Side-chain changes in a nanobody designed against NapD

The target is the chaperone NapD from Burkholderiales, and both chains are numbered sequentially as shown.

Target sequence: MSSSGALLQCTQKTIESNALNISSAIVYAKSDREPDLREQLLQVQGVEVHASTEDGKIIVTIEAENDRDAIDTYEAIGRLDGVLNVAMIFQQTESHPDQELVKCK

Starting nanobody sequence: EVQLVESGGGLVQPGRSLTLSCAASGFIFVLFAMGWYRQAPGKQRELVAAIRRRRPTQADSVKGRFTISRDNAKNSIYLQMNSLRPEDTALYYCARFIKTGRGYEVNVWGQGTQVTVSS

All structures and binding outcomes described here are computed predictions, and none has been tested by experiment.

The first design makes the change Thr57Met in the binder's CDR2, where the threonine has no lasting contact with the target. The change is predicted to leave binding about the same. The pose shifts, but the methionine only grazes target Leu8 and Thr14, probably burying too little surface to matter. The starting sequence remains the parent, the best design so far and the base for the next change.

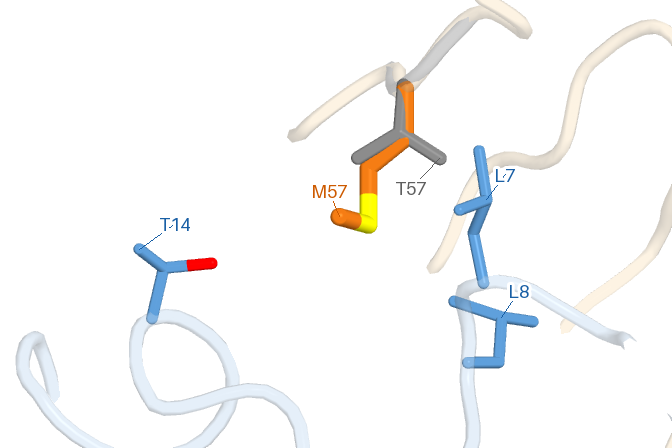
Thr57Met near target Leu7, Leu8 and Thr14, with the old binder laid onto the new pose, the old side chain gray, the new one orange and target residues blue. Throughout, dashed lines are the polar contacts of just the one model drawn; the text counts only contacts that most of the models share.

Arg55Lys alters a CDR2 arginine that lies against target Glu65 and forms a salt bridge with it. This variant shows improved predicted binding and becomes the parent. The lysine merely brushes target Asn18, Glu65 and Gln99, but the binder settles differently. Its Arg52 meets target Glu16, and its Arg53 gives up packing on target Gln45 to reach Ala64 and the backbone of Glu63. Binder Arg54 also no longer sits near the like charge of target Arg68. The gain may therefore come from the rearranged neighbours more than from the lysine's own contacts.

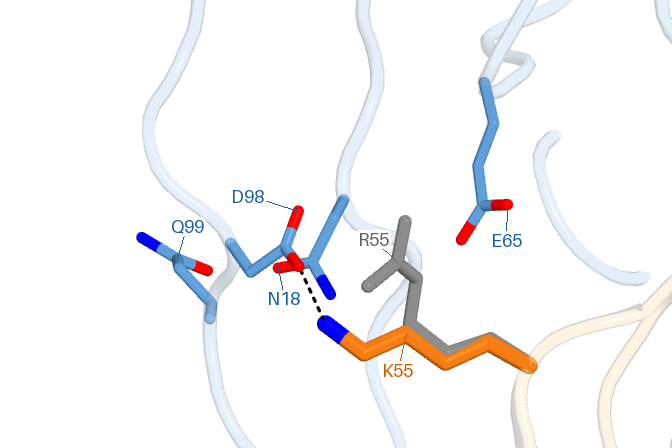
Arg55Lys with target Asn18, Glu65, Asp98 and Gln99, the old binder overlaid on the new pose.

Ala33Gln lengthens a CDR1 residue that lightly touches target Gln45. Given this change, the binder is expected to bind worse than the parent. The glutamine makes no closer contact, and in the shifted pose binder Val30 and Leu31 lose their backbone hydrogen bonds to target Gln45. The extra bulk seems to push the loop out of register.

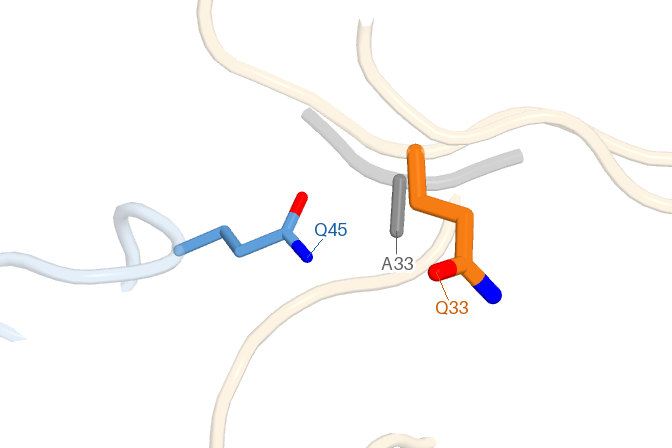
Ala33Gln beside target Gln45.

Arg54Lys replaces a CDR2 arginine that hydrogen-bonds to target Asn66 and forms a salt bridge with Asp69. Introduced into the parent, it produces a loss in predicted binding. The lysine keeps the salt bridge but not the bond to Asn66. Positive charge alone appears insufficient, perhaps because arginine's broad guanidinium group can engage several partners more easily.

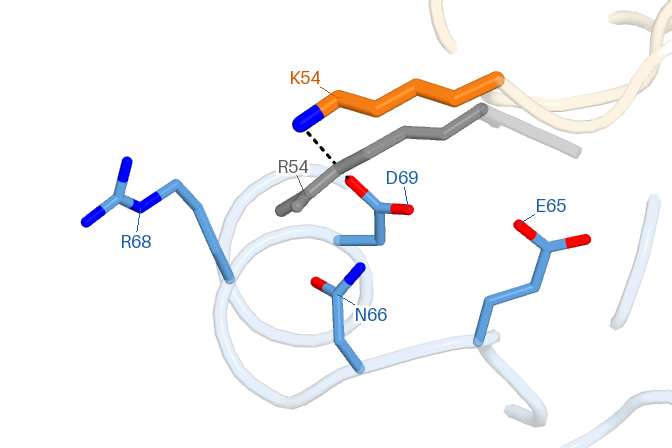
Arg54Lys with target Glu65, Asn66, Arg68 and Asp69.

Ala33Asn places a short amide at the binder alanine that skims target Gln45. It makes predicted binding far worse. The complex cannot be modelled with confidence, so there are no contacts to explain the size of the loss.

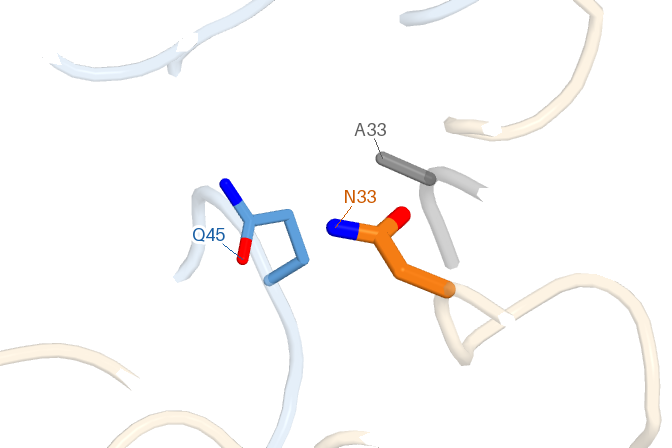
Ala33Asn beside target Gln45.

Ala33Ser adds only a hydroxyl to the same alanine next to target Gln45. The variant shows reduced binding in the prediction. Serine does hydrogen-bond to Gln45, yet the pose moves and the backbone bonds from binder Val30 and Leu31 to that residue disappear. The new side-chain bond is apparently a poor exchange for the main-chain pairing.

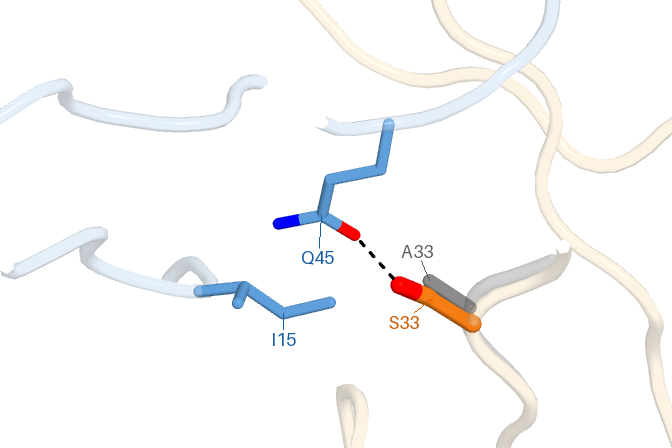
Ala33Ser with target Ile15 and Gln45.

Arg54Tyr puts an aromatic ring in place of the binder arginine that engages target Asn66 and Asp69. With this change the binder is predicted to bind worse. The tyrosine rests on target Asp69 and hydrogen-bonds to Asp72, while binder Arg53 takes over the salt bridge to Asp69. Binder Val30 and Leu31 lose their backbone bonds to target Gln45. Taken with the lysine result, this suggests that the acidic helix favours both the charge and the shape of arginine.

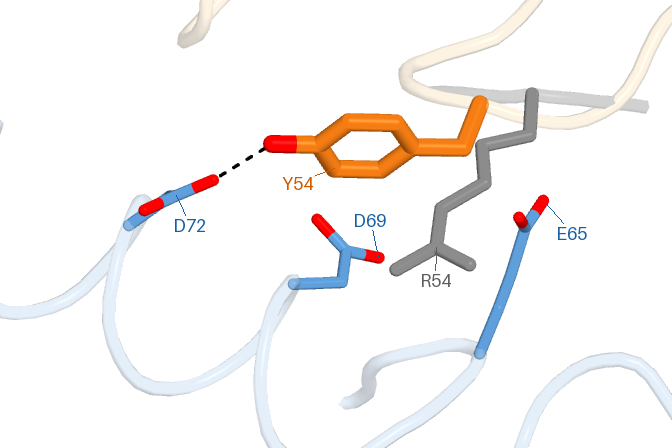
Arg54Tyr with target Glu65, Asp69 and Asp72, the old binder overlaid on the new pose.

Phe32Ser removes the ring from a CDR1 residue whose contact is a backbone hydrogen bond to target Gln45. In the parent, it produces a large loss in computed binding. No reliable pose emerges. The old contact does not account for this, since serine has the same backbone, but the ring may help hold CDR1 in shape.

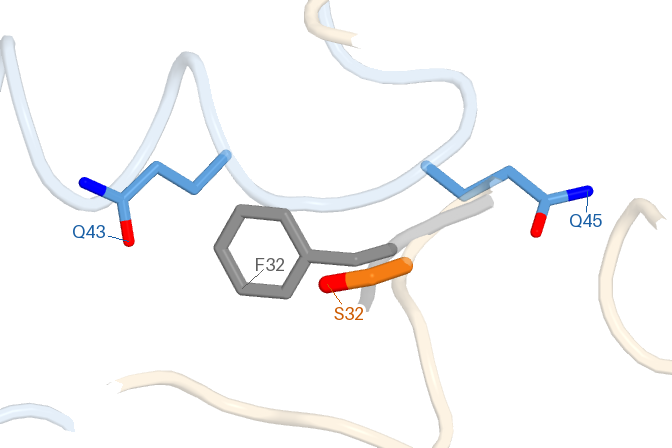
Phe32Ser with target Gln43 and Gln45.

Ala33Val brings a branched, nonpolar side chain to the binder position that grazes target Gln45. The change weakens predicted binding. Valine packs against Gln45, but the pose shifts and binder Arg52 leaves target Glu16. Every replacement tried here is larger than alanine and fares worse, whether polar or not, which points to limited room.

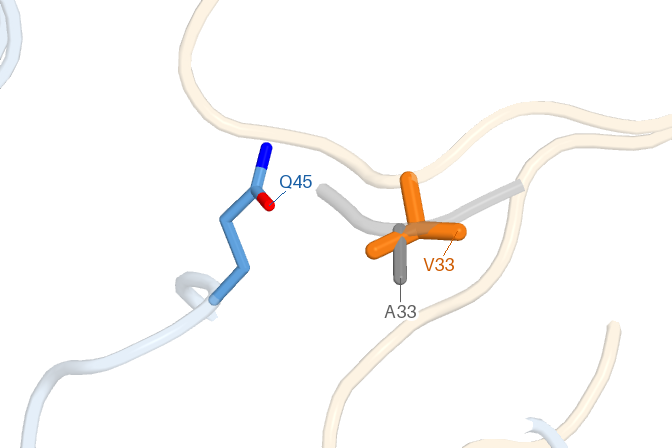
Ala33Val beside target Gln45.

Ile28Leu moves the branch point of a CDR1 side chain that lies against target Ala76, Arg79 and Leu80. This variant shows reduced modelled binding. Leucine retains Arg79 and Leu80 but loses Ala76, and binder Leu31 comes away from target Leu80. The altered shape probably loosens the fit at the end of this target helix.

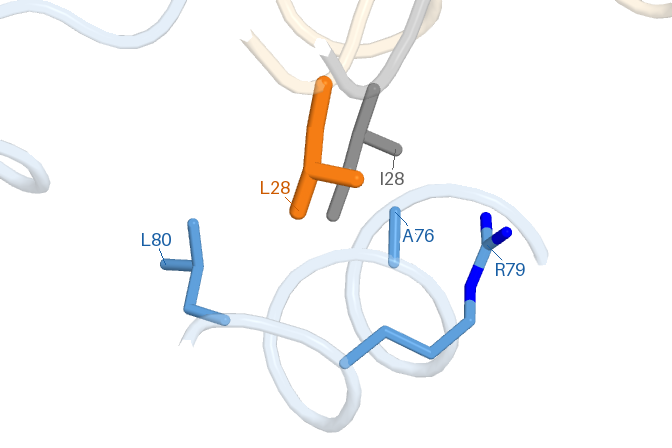
Ile28Leu with target Ala76, Arg79 and Leu80.

Phe32Leu substitutes an aliphatic side chain for the binder phenylalanine whose backbone bonds to target Gln45. Given this change, the binder is expected to bind far worse. As with serine, no dependable complex is obtained. Hydrophobic character alone seems not to be enough, and the loop may need the size or flatness of the ring.

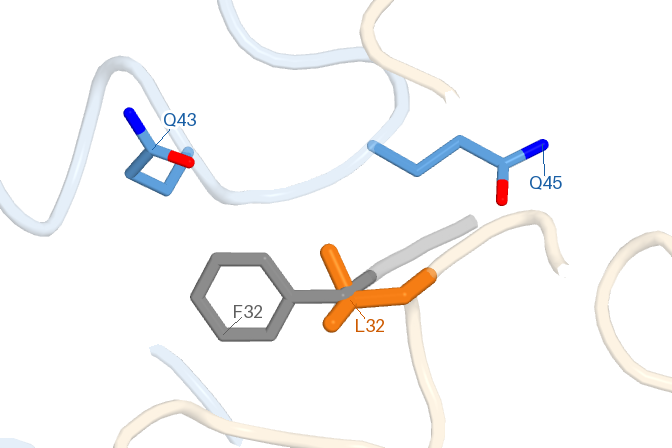
Phe32Leu with target Gln43 and Gln45.

Leu31Met changes the CDR1 leucine that nestles among target Val44, Thr73, Ala76 and Leu80 and pairs its backbone with that of Gln45. Introduced into the parent, it lowers predicted binding. Methionine preserves the backbone bond and most of the packing, trading target Thr73 for Ile77 as the pose shifts. The compact leucine may fill this largely nonpolar patch better than a flexible, unbranched chain.

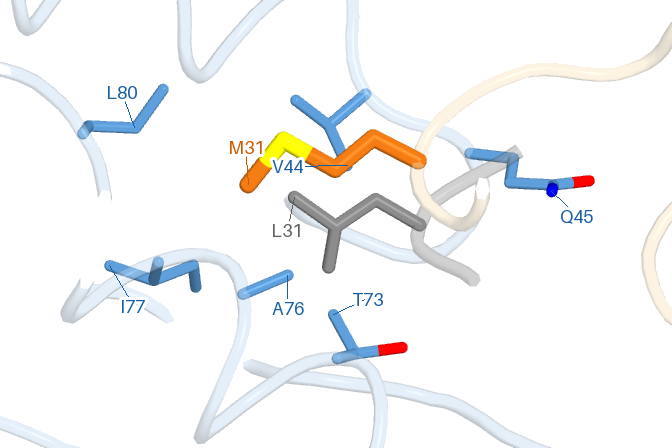
Leu31Met among target Val44, Gln45, Thr73, Ala76, Ile77 and Leu80.

Ile28Glu puts an acid in place of the binder isoleucine that touches target Ala76, Arg79 and Leu80. It makes the binder bind better in the prediction, and this design, which also carries Arg55Lys, becomes the parent. Glutamate keeps the packing against those residues and adds a salt bridge to Arg79, although binder Arg52 parts from target Ile15 and Glu16. Its methylene groups plausibly stand in for the isoleucine while its carboxylate pairs with the neighbouring positive charge.

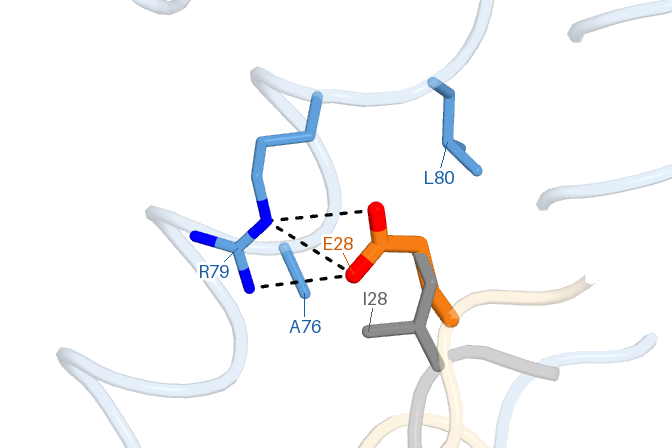
Ile28Glu with target Ala76, Arg79 and Leu80.

Tyr104Trp enlarges a CDR3 aromatic residue that leans on target Gln45. The variant shows essentially unchanged predicted binding and is not carried forward. Tryptophan leans on the same residue. Binder Phe32 gains a backbone bond to target Gln45, while binder Lys99 loses contact with target Leu42 and Val44, and these effects may cancel.

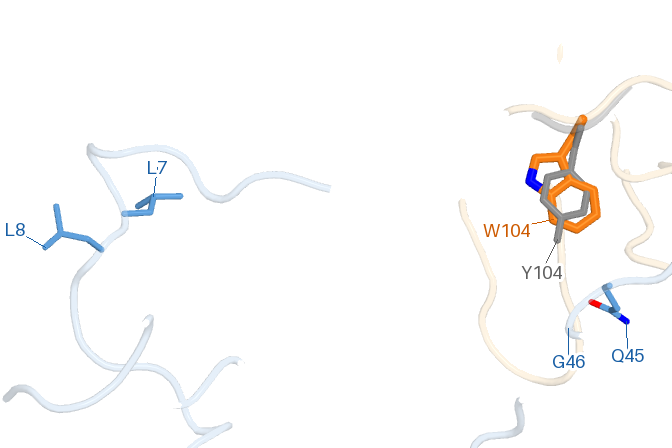
Tyr104Trp with target Leu7, Leu8, Gln45 and Gly46.

Lys99Tyr replaces a CDR3 lysine that hydrogen-bonds to the backbone of target Leu42 and Val47, lies along Gln43 and Val44, and pairs its own backbone with that of Gln43. With tyrosine here, the binder is predicted to bind far worse. The main-chain pairing survives and the ring meets target Val44 and Gln45, but the bonds to Leu42 and Val47 are gone. Binder Arg53 also loses its bonds to the backbone of target Gln45 and Glu63. The lysine's ammonium group probably caps exposed carbonyls where a target helix ends, a role that tyrosine fills poorly.

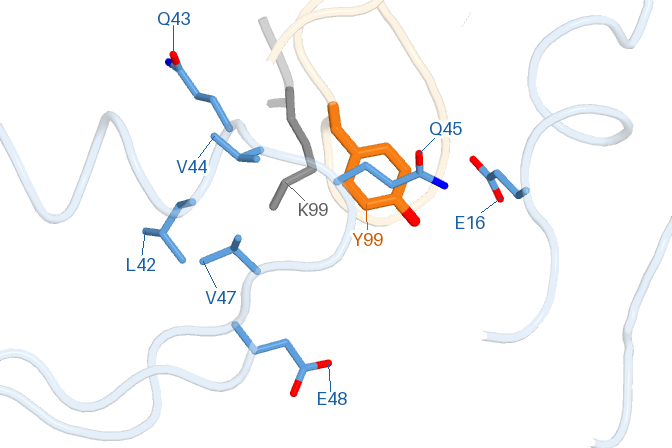
Lys99Tyr with target Leu42, Gln43, Val44, Gln45, Val47 and Glu48.

Asn107Gly removes a CDR3 side chain that has no persistent contact with the target. Introduced into the parent, it produces no net change in computed binding, and the parent is kept. The pose shifts, but glycine likewise makes no stable contact, consistent with a position outside the interface.

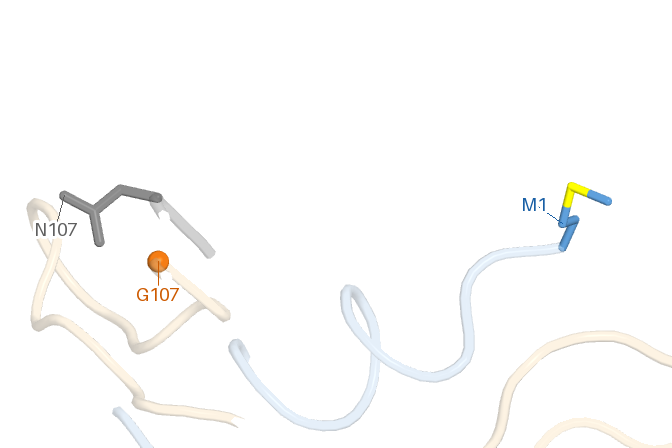
Asn107Gly with target Met1.

Arg53Phe exchanges a CDR2 arginine that hydrogen-bonds to target Thr73 and to the backbone of Gln45 and Glu63, and that rests against Ala64 and Asp69. The change improves predicted binding and joins Arg55Lys and Ile28Glu in the parent. The ring packs among target Gln45, Ala64, Glu65 and Asp69, and the residue's backbone bonds to Gln45. Elsewhere, binder Val30 reaches target Ala76, binder Ala33 gains a backbone bond to target Gln45, and binder Arg54 forms a salt bridge with target Asp72. Despite its acidic rim, this site seems to suit a flat, nonpolar group, which may let CDR1 and CDR2 seat more closely.

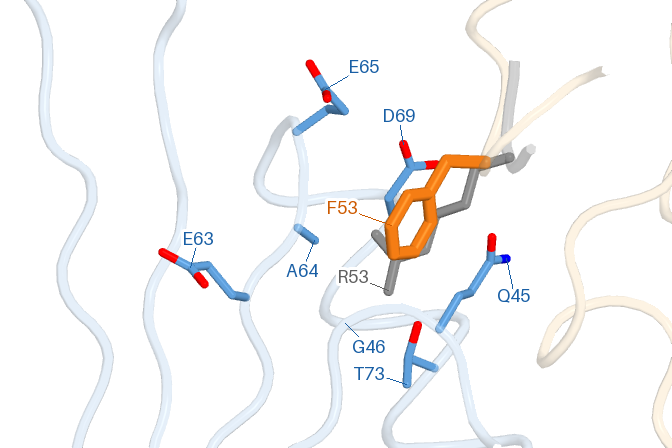
Arg53Phe among target Gln45, Gly46, Glu63, Ala64, Glu65, Asp69 and Thr73.

Lys55His alters a CDR2 lysine that has no settled target contact in the current parent. The variant shows about the same predicted binding, so the lysine stays. Histidine lies against target Glu65, and in the shifted pose binder Phe53 also touches target Gly46, but these contacts appear to add little.

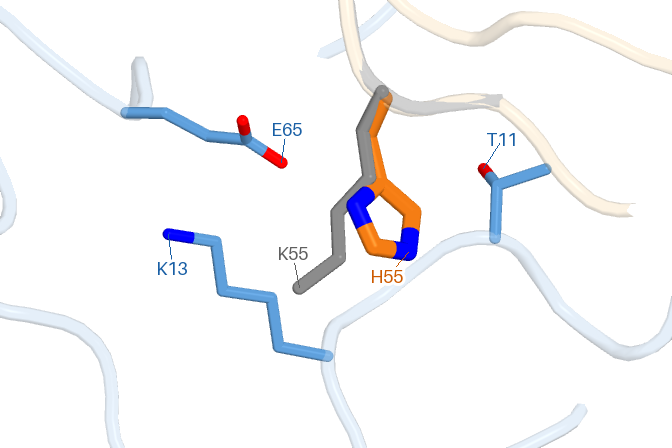
Lys55His with target Thr11, Lys13 and Glu65, the old binder overlaid on the new pose.

The best design of the series is Ile28Glu/Arg53Phe/Arg55Lys. Its predicted binding is far better than that of the starting nanobody, and its interface is modelled with confidence.

Final sequence: EVQLVESGGGLVQPGRSLTLSCAASGFEFVLFAMGWYRQAPGKQRELVAAIRFRKPTQADSVKGRFTISRDNAKNSIYLQMNSLRPEDTALYYCARFIKTGRGYEVNVWGQGTQVTVSS

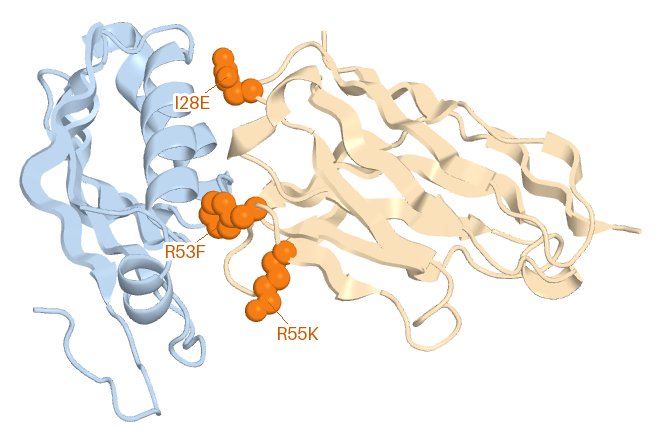
The whole final complex, with the target pale blue, the binder pale orange and the side chains that differ from the start as orange spheres.

The predictions favour a binder organised around target Gln45, which receives backbone hydrogen bonds from binder Val30, Leu31, Ala33 and Phe53. In CDR1 they favour leucine at position 31 for the patch formed by target Val44, Thr73, Ala76 and Leu80, phenylalanine at 32 and the small alanine at 33. Position 28 does best with a glutamate that both packs and pairs with target Arg79. In CDR2, the preferred residues are phenylalanine at 53 and arginine at 54, the latter facing target Asp69 and Asp72, while binder Arg52 pairs with target Glu65. In CDR3, lysine at 99 holds the target backbone at Leu42 and Val47 and forms a salt bridge with Glu48, and either tyrosine or tryptophan serves at 104.

The changes to avoid, on these predictions, are enlarging binder Ala33, removing the ring of Phe32, putting tyrosine in place of Lys99 or Arg54, and even the conservative exchanges Ile28Leu, Leu31Met and Arg54Lys. Binder position 55 fares better with lysine than with arginine and need not form a salt bridge, while positions 57 and 107 are indifferent to the changes tried.